Side-chain swaps in an antibody Fv against a DUF2513 domain-containing protein

The surface this Fv covered on its target, a DUF2513 domain-containing protein, was made mostly of helices and a loop running between them. It offered several acidic side chains, some leucines and phenylalanines, and loop backbone available for hydrogen bonding.

Target sequence: MTIAGYIKQRFSYIGEMSDVGASDFALDFGFNADKEASTEDKKLIGTLIDGFIEKNILHPTSVDESGFSASWSVDSIKTHIKLLLKKYGIDLNEETAAIVGLSVIKDVSDIW

Starting Fv: VH: EVTLKESGPALVKPTQTLTLTCTFSGFSLSKPFVQVGWIRQPPGKALEWLANIGPNDDKYYNPSLKNRLTISKDTSKNQVVLTMTNMDPVDTATYYCARVRFRIFDVWGQGTMVTVSS VL: DIQMTQSPSSLSASVGDRVTITCLASEDIDDKLAWYQQKPGKAPKLLIYAASDLQSGVPSRFSGSGSGTDYTLTISSLQPEDFATYYCQQGRTLPYTFGGGTKVEIK

The predicted pose of the binder on its target:
């Protein structure tokens, strides 16, 4: 399993990540996306992804993505989550979308 | 505060091997997700990326120089080492080490000038 | 390799002027673009990352814009300390490549 493949697998419980998104995630954090993931790679990347999802997607009110911002309004938080999902090509499943307040989007032009 | 400092010879003869060391203060190379790169700049010219070393000792080289470059990390000394073989006068440049975050170089060393001449 | 073409190669401007520097990528780099400032005899300093995001401690007179292949660095009101050479850099694909630089001279 490549590093990009492992990243997709670790994100799968919140939704589907695109191949390009998994590659971009790997490269942003200094990993070779196409390399075979070693046991040590999986341990390090697993810890990274668990922290990333918790702090940037599930609980962003007190989390600073890459250290750039410390506090946001509720609308700014939702906008930040949408930008991250777009950046890494993540299509949230219904359960996660409901948890983060993005479910039941009927008018795409108003959301994106 | 994070700082980086390059060290190595100021003068190298053609065909010799250059060894440069980057010493870090204010963070540990043993921490996860640390990535360090080397960039050079010939006098009066643009910057050229050389190599990166990432987590779990992953290494990336500029393809135009791949057979000449070796990058390594010594976490016990908090250092990154770049070796460049078969030096030529066209390799005369200032050599920088830098911290890499999100595929960009956010903290730079002061640079070290390397002159290659007979 | 992605080629980065900066223009102009040099310019002269007065304090208070609005300065615009452009960077053209040979293919779409998806906002994976940084801008650096380099003063004579000094190391480069990161100004802008992700095409438009301002690095901490950088004055707000600096801004980045653009998308796809076309990117712009703007200095809204040039200051005497802005005399420097400016470089763009793409982080989309290896090898990471830099523009040729734009030297900004104060009249």
């Amino acid at each position: 399993m490549t590093i990009a493949g492992y990243i997709k697998q670790r994100f799968s419980y919140i939704g589907e990540m695109s191949d390009v998104g998994a590659s971009d995630f790997a490269l942003d954090f200094g990993f070779n996306a196409d390399k075979e993931a070693s046991t040590e790679d999986k341990k390090l990347i697993g810890t990274l992804i668990d922290g990333f999802i918790e702090k940037n997607i599930l609980h962003p009110t007190s989390v600073d993505e890459s250290g750039f911002s410390a506090s946001w309004s509720v609308d700014s938080i939702k906008t930040h989550i949408k930008l991250l999902l777009k950046k890494y090509g993540i299509d949230l499943n219904e359960e996660t979308a409901a948890i983060v307040g993005l479910s039941v989007i009927k008018d795409v032009s108003d959301i994106w | 505060e994070v700082t980086l400092k390059e060290s190595g010879p100021a003068l190298v003869k053609p065909t010799q091997t250059l060894t440069l060391t980057c010493t870090f203060s204010g963070f540990s190379l043993s921490k996860p997700f640390v990535q360090v790169g080397w960039i050079r700049q010939p006098p009066g010219k643009a910057l050229e990326w050389l190599a990166n070393i990432g987590p779990n000792d992953d290494k990336y080289y500029n393809p135009s120089l791949k057979n000449r470059l070796t990058i390594s990390k010594d976490t016990s000394k908090n250092q990154v080492v770049l070796t460049m073989t078969n030096m030529d006068p066209v390799d005369t440049a200032t050599y920088y080490c830098a911290r890499v975050r999100f595929r960009i170089f956010d903290v730079w060393g002061q640079g070290t000038m390397v002159t290659v001449s007979s | 390799d992605i080629q980065m073409t900066q223009s102009p190669s040099s310019l002269s401007a007065s304090v208070g002027d609005r300065v615009t520097i452009t960077c053209l990528a040979s293919e779409d780099i998806d906002d994976k673009l940084a801008w650096y400032q380099q003063k004579p005899g000094k190391a480069p300093k990161l100004l802008i990352y992700a095409a438009s995001d301002l690095q901490s401690g950088v004055p707000s007179r600096f801004s980045g814009s653009g998308s796809g292949t076309d990117y712009t660095l703007t200095i809204s009101s040039l200051q005497p300390e802005d005399f420097a050479t400016y470089y763009c850099q793409q982080g989309r694909t290896l090898p990471y490549t830099f523009g040729g630089g734009t030297k900004v001279e104060i009249k």

Every structure and binding outcome here came from computation, with nothing measured. Residues are numbered sequentially along each chain, not by an antibody scheme. Each mutant was compared with the parent sequence, meaning the best design up to that point.

Heavy-chain R103Y replaced a CDR-H3 arginine that formed salt bridges with target Asp24 and Asp28 and lay against Leu27 and Asp28. The variant was predicted to lose a great deal of affinity, and it was dropped. It had no reliable bound model, but a neutral tyrosine cannot form those salt bridges, which probably contributed.

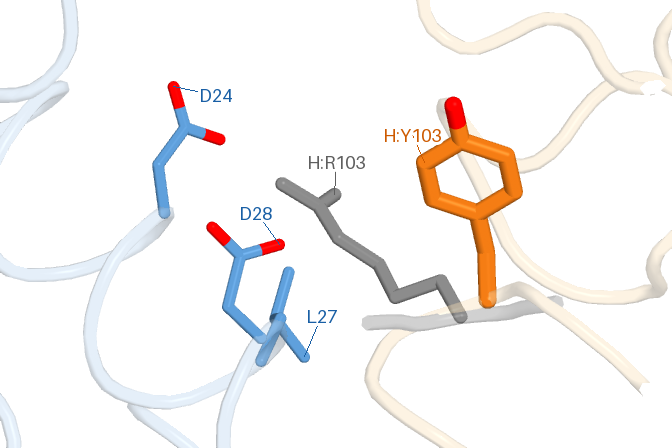
Heavy-chain R103Y overlaid on the parent's pose near target Asp24, Leu27 and Asp28, with the old side chain gray, the new one orange and target residues blue. In every panel, a dashed line is a polar contact in that particular model; the description keeps to bonds found in a majority of the models.

Heavy-chain R101H changed another CDR-H3 arginine, one with no consistent contact with the target. The predicted consequence was that binding held about level, so the parent sequence stayed. Histidine made no lasting contact either, suggesting that the interface did not depend on this arginine.

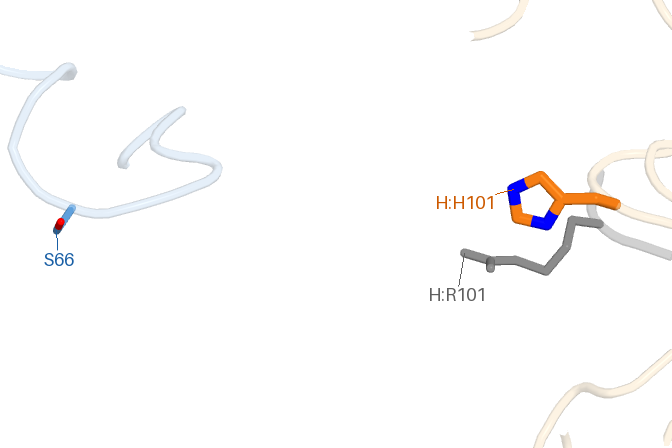
Heavy-chain R101H, shown with target Ser66.

Heavy-chain R101F put phenylalanine in place of that same unengaged arginine. Here's what it did to the binder: it lowered predicted affinity, and it was not kept. Its placement on the target was uncertain, and the contacts did not explain the loss. Since histidine was tolerated, the position may have needed some polarity.

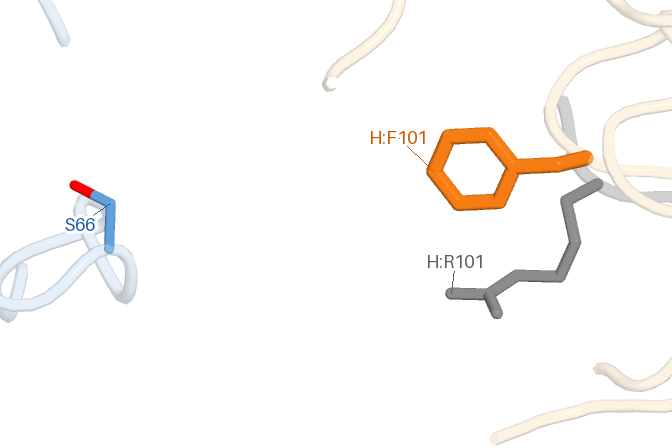
Heavy-chain R101F, shown with target Ser66.

Light-chain Y49D swapped a framework tyrosine that only grazed target Phe68. Against the target, this form was predicted to perform on a par with the parent sequence, which was retained. The aspartate found no regular partner, so the tyrosine's glancing contact had probably been worth little.

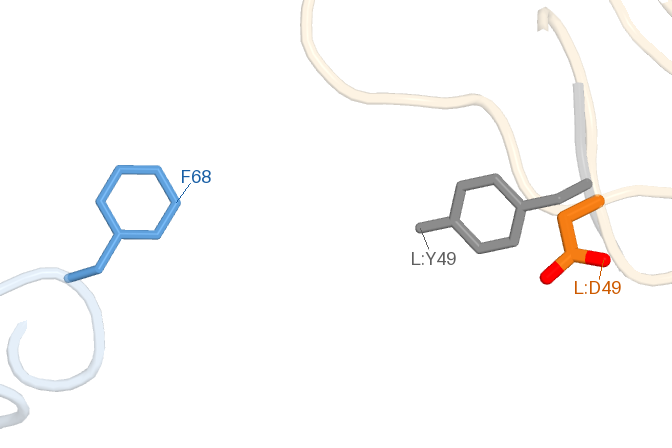
Light-chain Y49D, shown with target Phe68.

Heavy-chain P55Q altered a CDR-H2 proline that rested on Gly30 and Phe31 in the target's loop. The mutant was predicted to bind far more weakly, so proline stayed. No dependable complex emerged. Glycine lets a partner approach closely, and a compact proline may have fitted where a longer glutamine could not.

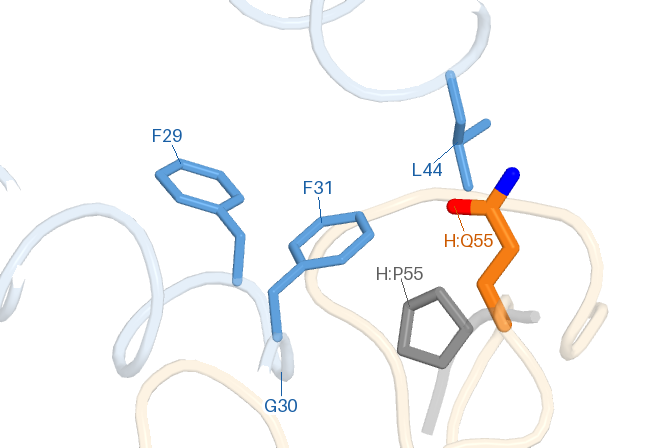
Heavy-chain P55Q overlaid on the parent's pose, with target Phe29, Gly30, Phe31 and Leu44.

Heavy-chain R103K exchanged the arginine that paired with target Asp24 and Asp28, and leaned on Leu27, for another positive residue. As a result, predicted binding worsened sharply, and the swap was discarded. The mutant could not be placed with confidence. Taken with the tyrosine result, this suggested that charge alone was insufficient: arginine's broad, flat guanidinium group can span neighboring carboxylates more readily than lysine's amine can.

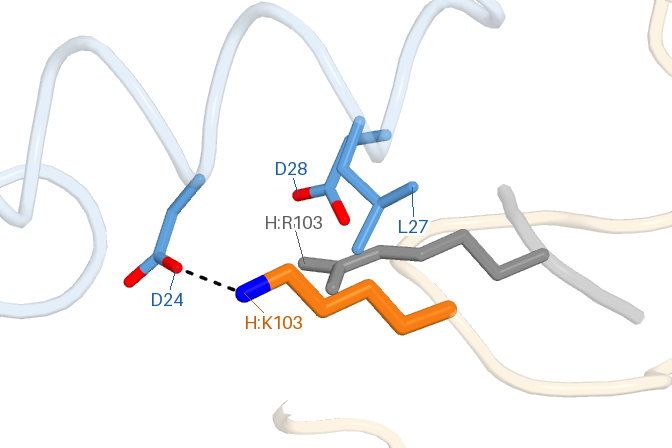
Heavy-chain R103K, shown with target Asp24, Leu27 and Asp28.

Heavy-chain F102V shortened a CDR-H3 side chain that packed against target Asp28 and Phe29. What this did was lower the computed affinity, so phenylalanine remained. There was no trustworthy view of the new contacts, but valine was probably too short to cover the same surface as the ring.

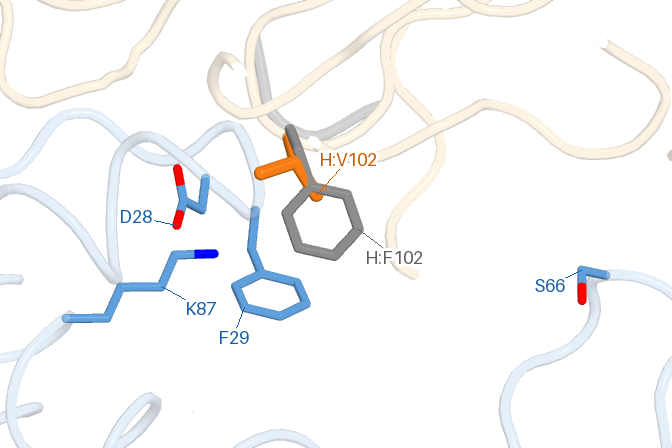
Heavy-chain F102V, shown with target Asp28, Phe29, Ser66 and Lys87.

Heavy-chain D58H replaced a CDR-H2 aspartate that made a salt bridge with target Lys35 while sitting near the like charge of Asp41. Against the target, this form performed far better in the predictions and became the parent sequence. The histidine packed against target Ile3, Phe31 and Asp41, and hydrogen-bonded to Asp41 and the backbone of Asn32. Heavy-chain Tyr60 also gained packing against target Phe31. Turning a repulsion into a hydrogen bond, while adding a ring to pack with, apparently outweighed the lost salt bridge.

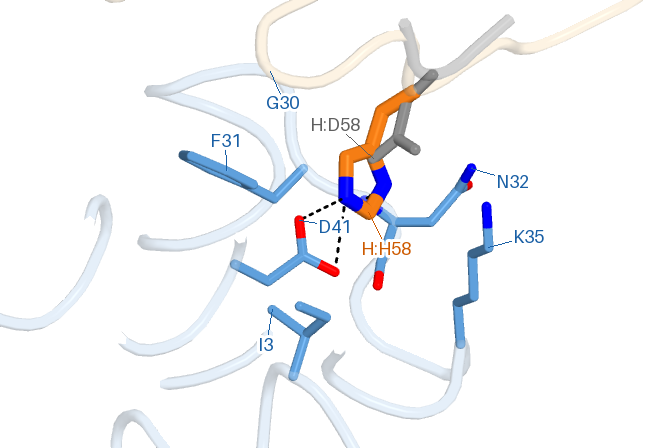
Heavy-chain D58H, shown with target Ile3, Phe31, Asn32, Lys35 and Asp41.

Light-chain K32R changed a CDR-L1 lysine that just brushed target Asp24. The variant was predicted to gain affinity, and the swap was carried forward. The arginine formed a salt bridge with target Asp28, which heavy-chain Arg103 also engaged, although it came near the positive charge of target Lys87. Its longer reach likely secured a pairing worth more than that repulsion cost.

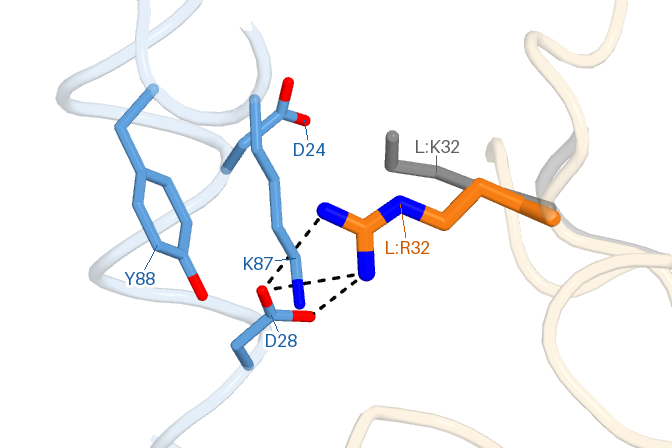
Light-chain K32R, shown with target Asp24, Asp28, Lys87 and Tyr88.

Heavy-chain P55Y put an aromatic ring where proline met target Gly30 and Phe31. The consequence was much worse predicted binding, and the mutant was set aside. It gave no convincing bound arrangement. Like glutamine, tyrosine may have been too large for the spot, or the CDR may have needed proline's backbone constraint.

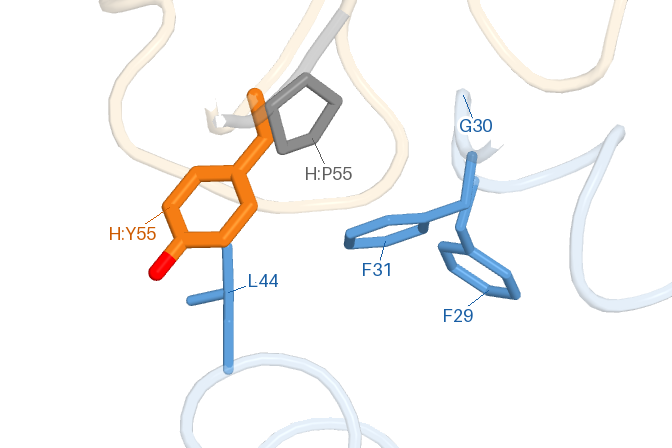
Heavy-chain P55Y overlaid on the parent's pose, with target Phe29, Gly30, Phe31 and Leu44.

Heavy-chain F33Y added a hydroxyl to a CDR-H1 ring that, in the current parent, lay against target Phe31, Leu44 and Leu48. Here's what that did: it raised predicted affinity, and the swap joined the parent sequence. Tyrosine no longer packed against target Phe31, but it kept the leucine contacts and hydrogen-bonded to the backbone of Leu44. Elsewhere, heavy-chain Gln35 gained packing against target Phe29, and heavy-chain Asn56 traded its hydrogen bond to the target's Glu40 backbone for one to Ser38. The hydroxyl plausibly anchored the ring, though those neighboring adjustments may have contributed.

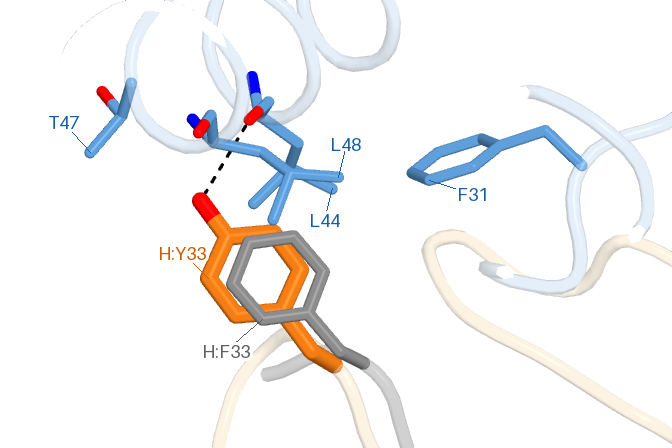
Heavy-chain F33Y, shown with target Phe31, Leu44, Thr47 and Leu48.

Heavy-chain K59H replaced a CDR-H2 lysine in marginal contact with target Asn32. This form was predicted to perform about as well as the parent sequence and was not adopted. It made a backbone hydrogen bond with target Asn32, but the added contact seemingly brought little net benefit.

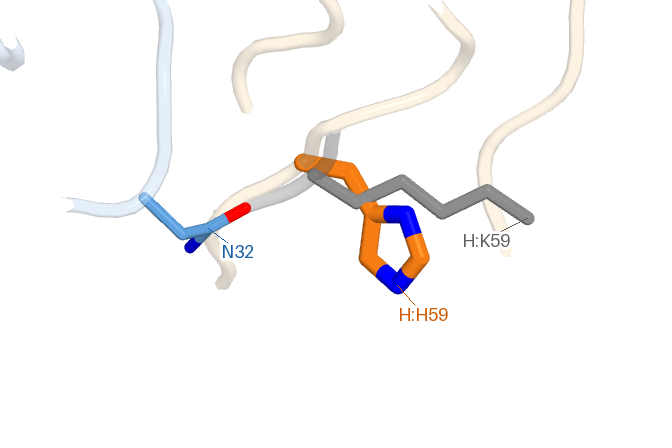
Heavy-chain K59H, shown with target Asn32.

Heavy-chain P55M offered target Gly30 and Phe31 a flexible, nonpolar side chain in place of the proline. The variant was predicted to lose affinity heavily, leaving the parent sequence unchanged. Its bound position was unresolved. With polar, aromatic and now flexible nonpolar replacements all faring badly, proline's small size or rigidity seemed the likeliest requirement. These mutants could not separate the two.

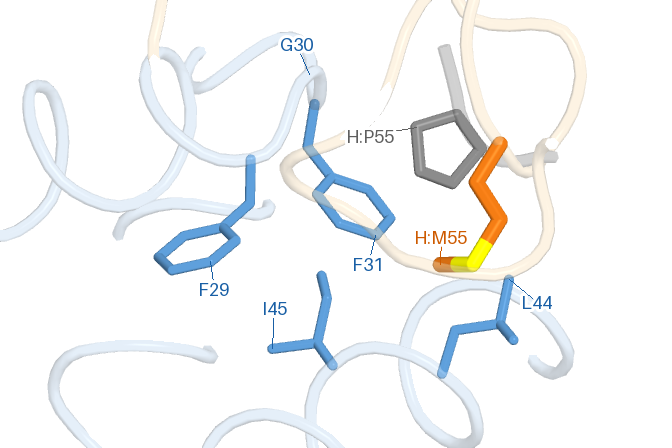
Heavy-chain P55M overlaid on the parent's pose, with target Phe29, Gly30, Phe31, Leu44 and Ile45.

Light-chain R92K swapped a CDR-L3 arginine that formed a salt bridge with target Asp24. In this case predicted binding held roughly steady, and arginine was left in place. Lysine made no persistent contact, so that particular salt bridge appeared dispensable, at least while a positive charge remained.

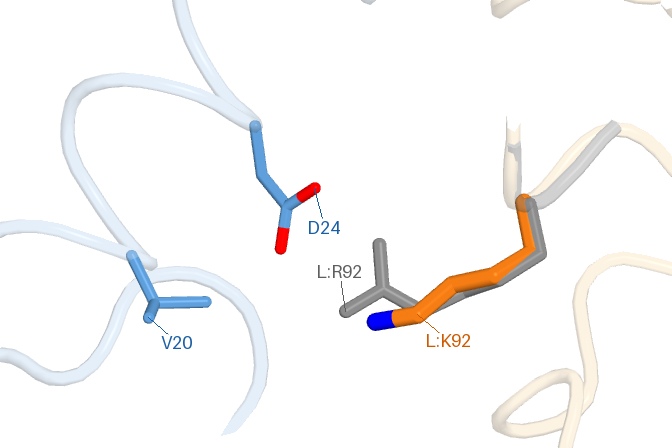
Light-chain R92K, shown with target Val20 and Asp24.

Heavy-chain N56K changed a CDR-H2 asparagine that hydrogen-bonded to target Ser38 and Asp41 and rested against Glu40. What it did to the binder was cut predicted affinity severely, so it went no further. No reliable complex was available to inspect. Although a positive charge might seem suited to those acids, lysine was probably too long to reproduce asparagine's close hydrogen bonds.

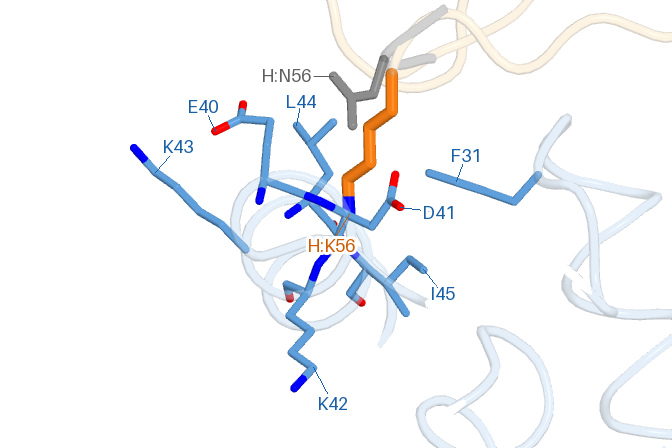
Heavy-chain N56K overlaid on the parent's pose, with target residues including Phe31, Glu40, Asp41 and Leu44.

Light-chain R92I put a branched hydrophobic residue in place of the arginine paired with target Asp24. Against the target, this form was predicted to perform worse than the parent sequence, and it was dropped. Isoleucine had no consistent contact, but neither had the tolerated lysine, so direct contacts did not account for the difference. A positive charge here may have helped through longer-range attraction to the acidic helix.

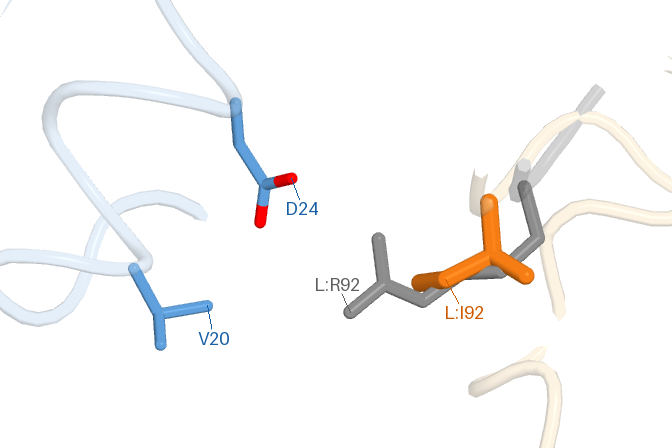
Light-chain R92I, shown with target Val20 and Asp24.

The best design overall combined heavy-chain F33Y+D58H with light-chain K32R. It was predicted to bind far better than the starting Fv, and its interface was modelled with confidence.

Final Fv: VH: EVTLKESGPALVKPTQTLTLTCTFSGFSLSKPYVQVGWIRQPPGKALEWLANIGPNDHKYYNPSLKNRLTISKDTSKNQVVLTMTNMDPVDTATYYCARVRFRIFDVWGQGTMVTVSS VL: DIQMTQSPSSLSASVGDRVTITCLASEDIDDRLAWYQQKPGKAPKLLIYAASDLQSGVPSRFSGSGSGTDYTLTISSLQPEDFATYYCQQGRTLPYTFGGGTKVEIK

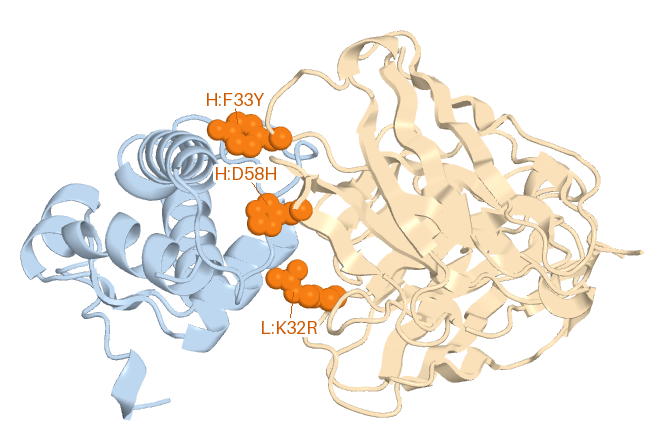
The whole final complex, with the target pale blue, the binder pale orange and the side chains that differ from the start as orange spheres.

On this target, the predictions favored arginines facing the acidic pair Asp24 and Asp28. Arginine outperformed lysine at heavy-chain 103 and light-chain 32, while either served at light-chain 92. They also favored aromatic rings on the nonpolar patches, with heavy-chain Phe102 against target Phe29 and heavy-chain Tyr33 against target Leu44 and Leu48, where its hydroxyl could reach the backbone. Along the target's loop and around its Asp41, the preference was for close fit and hydrogen bonding: a compact heavy-chain Pro55, a short polar Asn56, and His58 for both packing and hydrogen bonds. Heavy-chain Gln35 and Tyr60 also contacted the target, though neither was varied.

The things to avoid, by the same predictions, were an acid at heavy-chain 58 beside target Asp41, longer side chains at heavy-chain 55, lysine at heavy-chain 56, and shrinking heavy-chain 102 to valine. Strongly hydrophobic replacements at heavy-chain 101 and light-chain 92 were disfavored too, while the swaps tried at the lightly contacting light-chain 49 and heavy-chain 59 made little difference.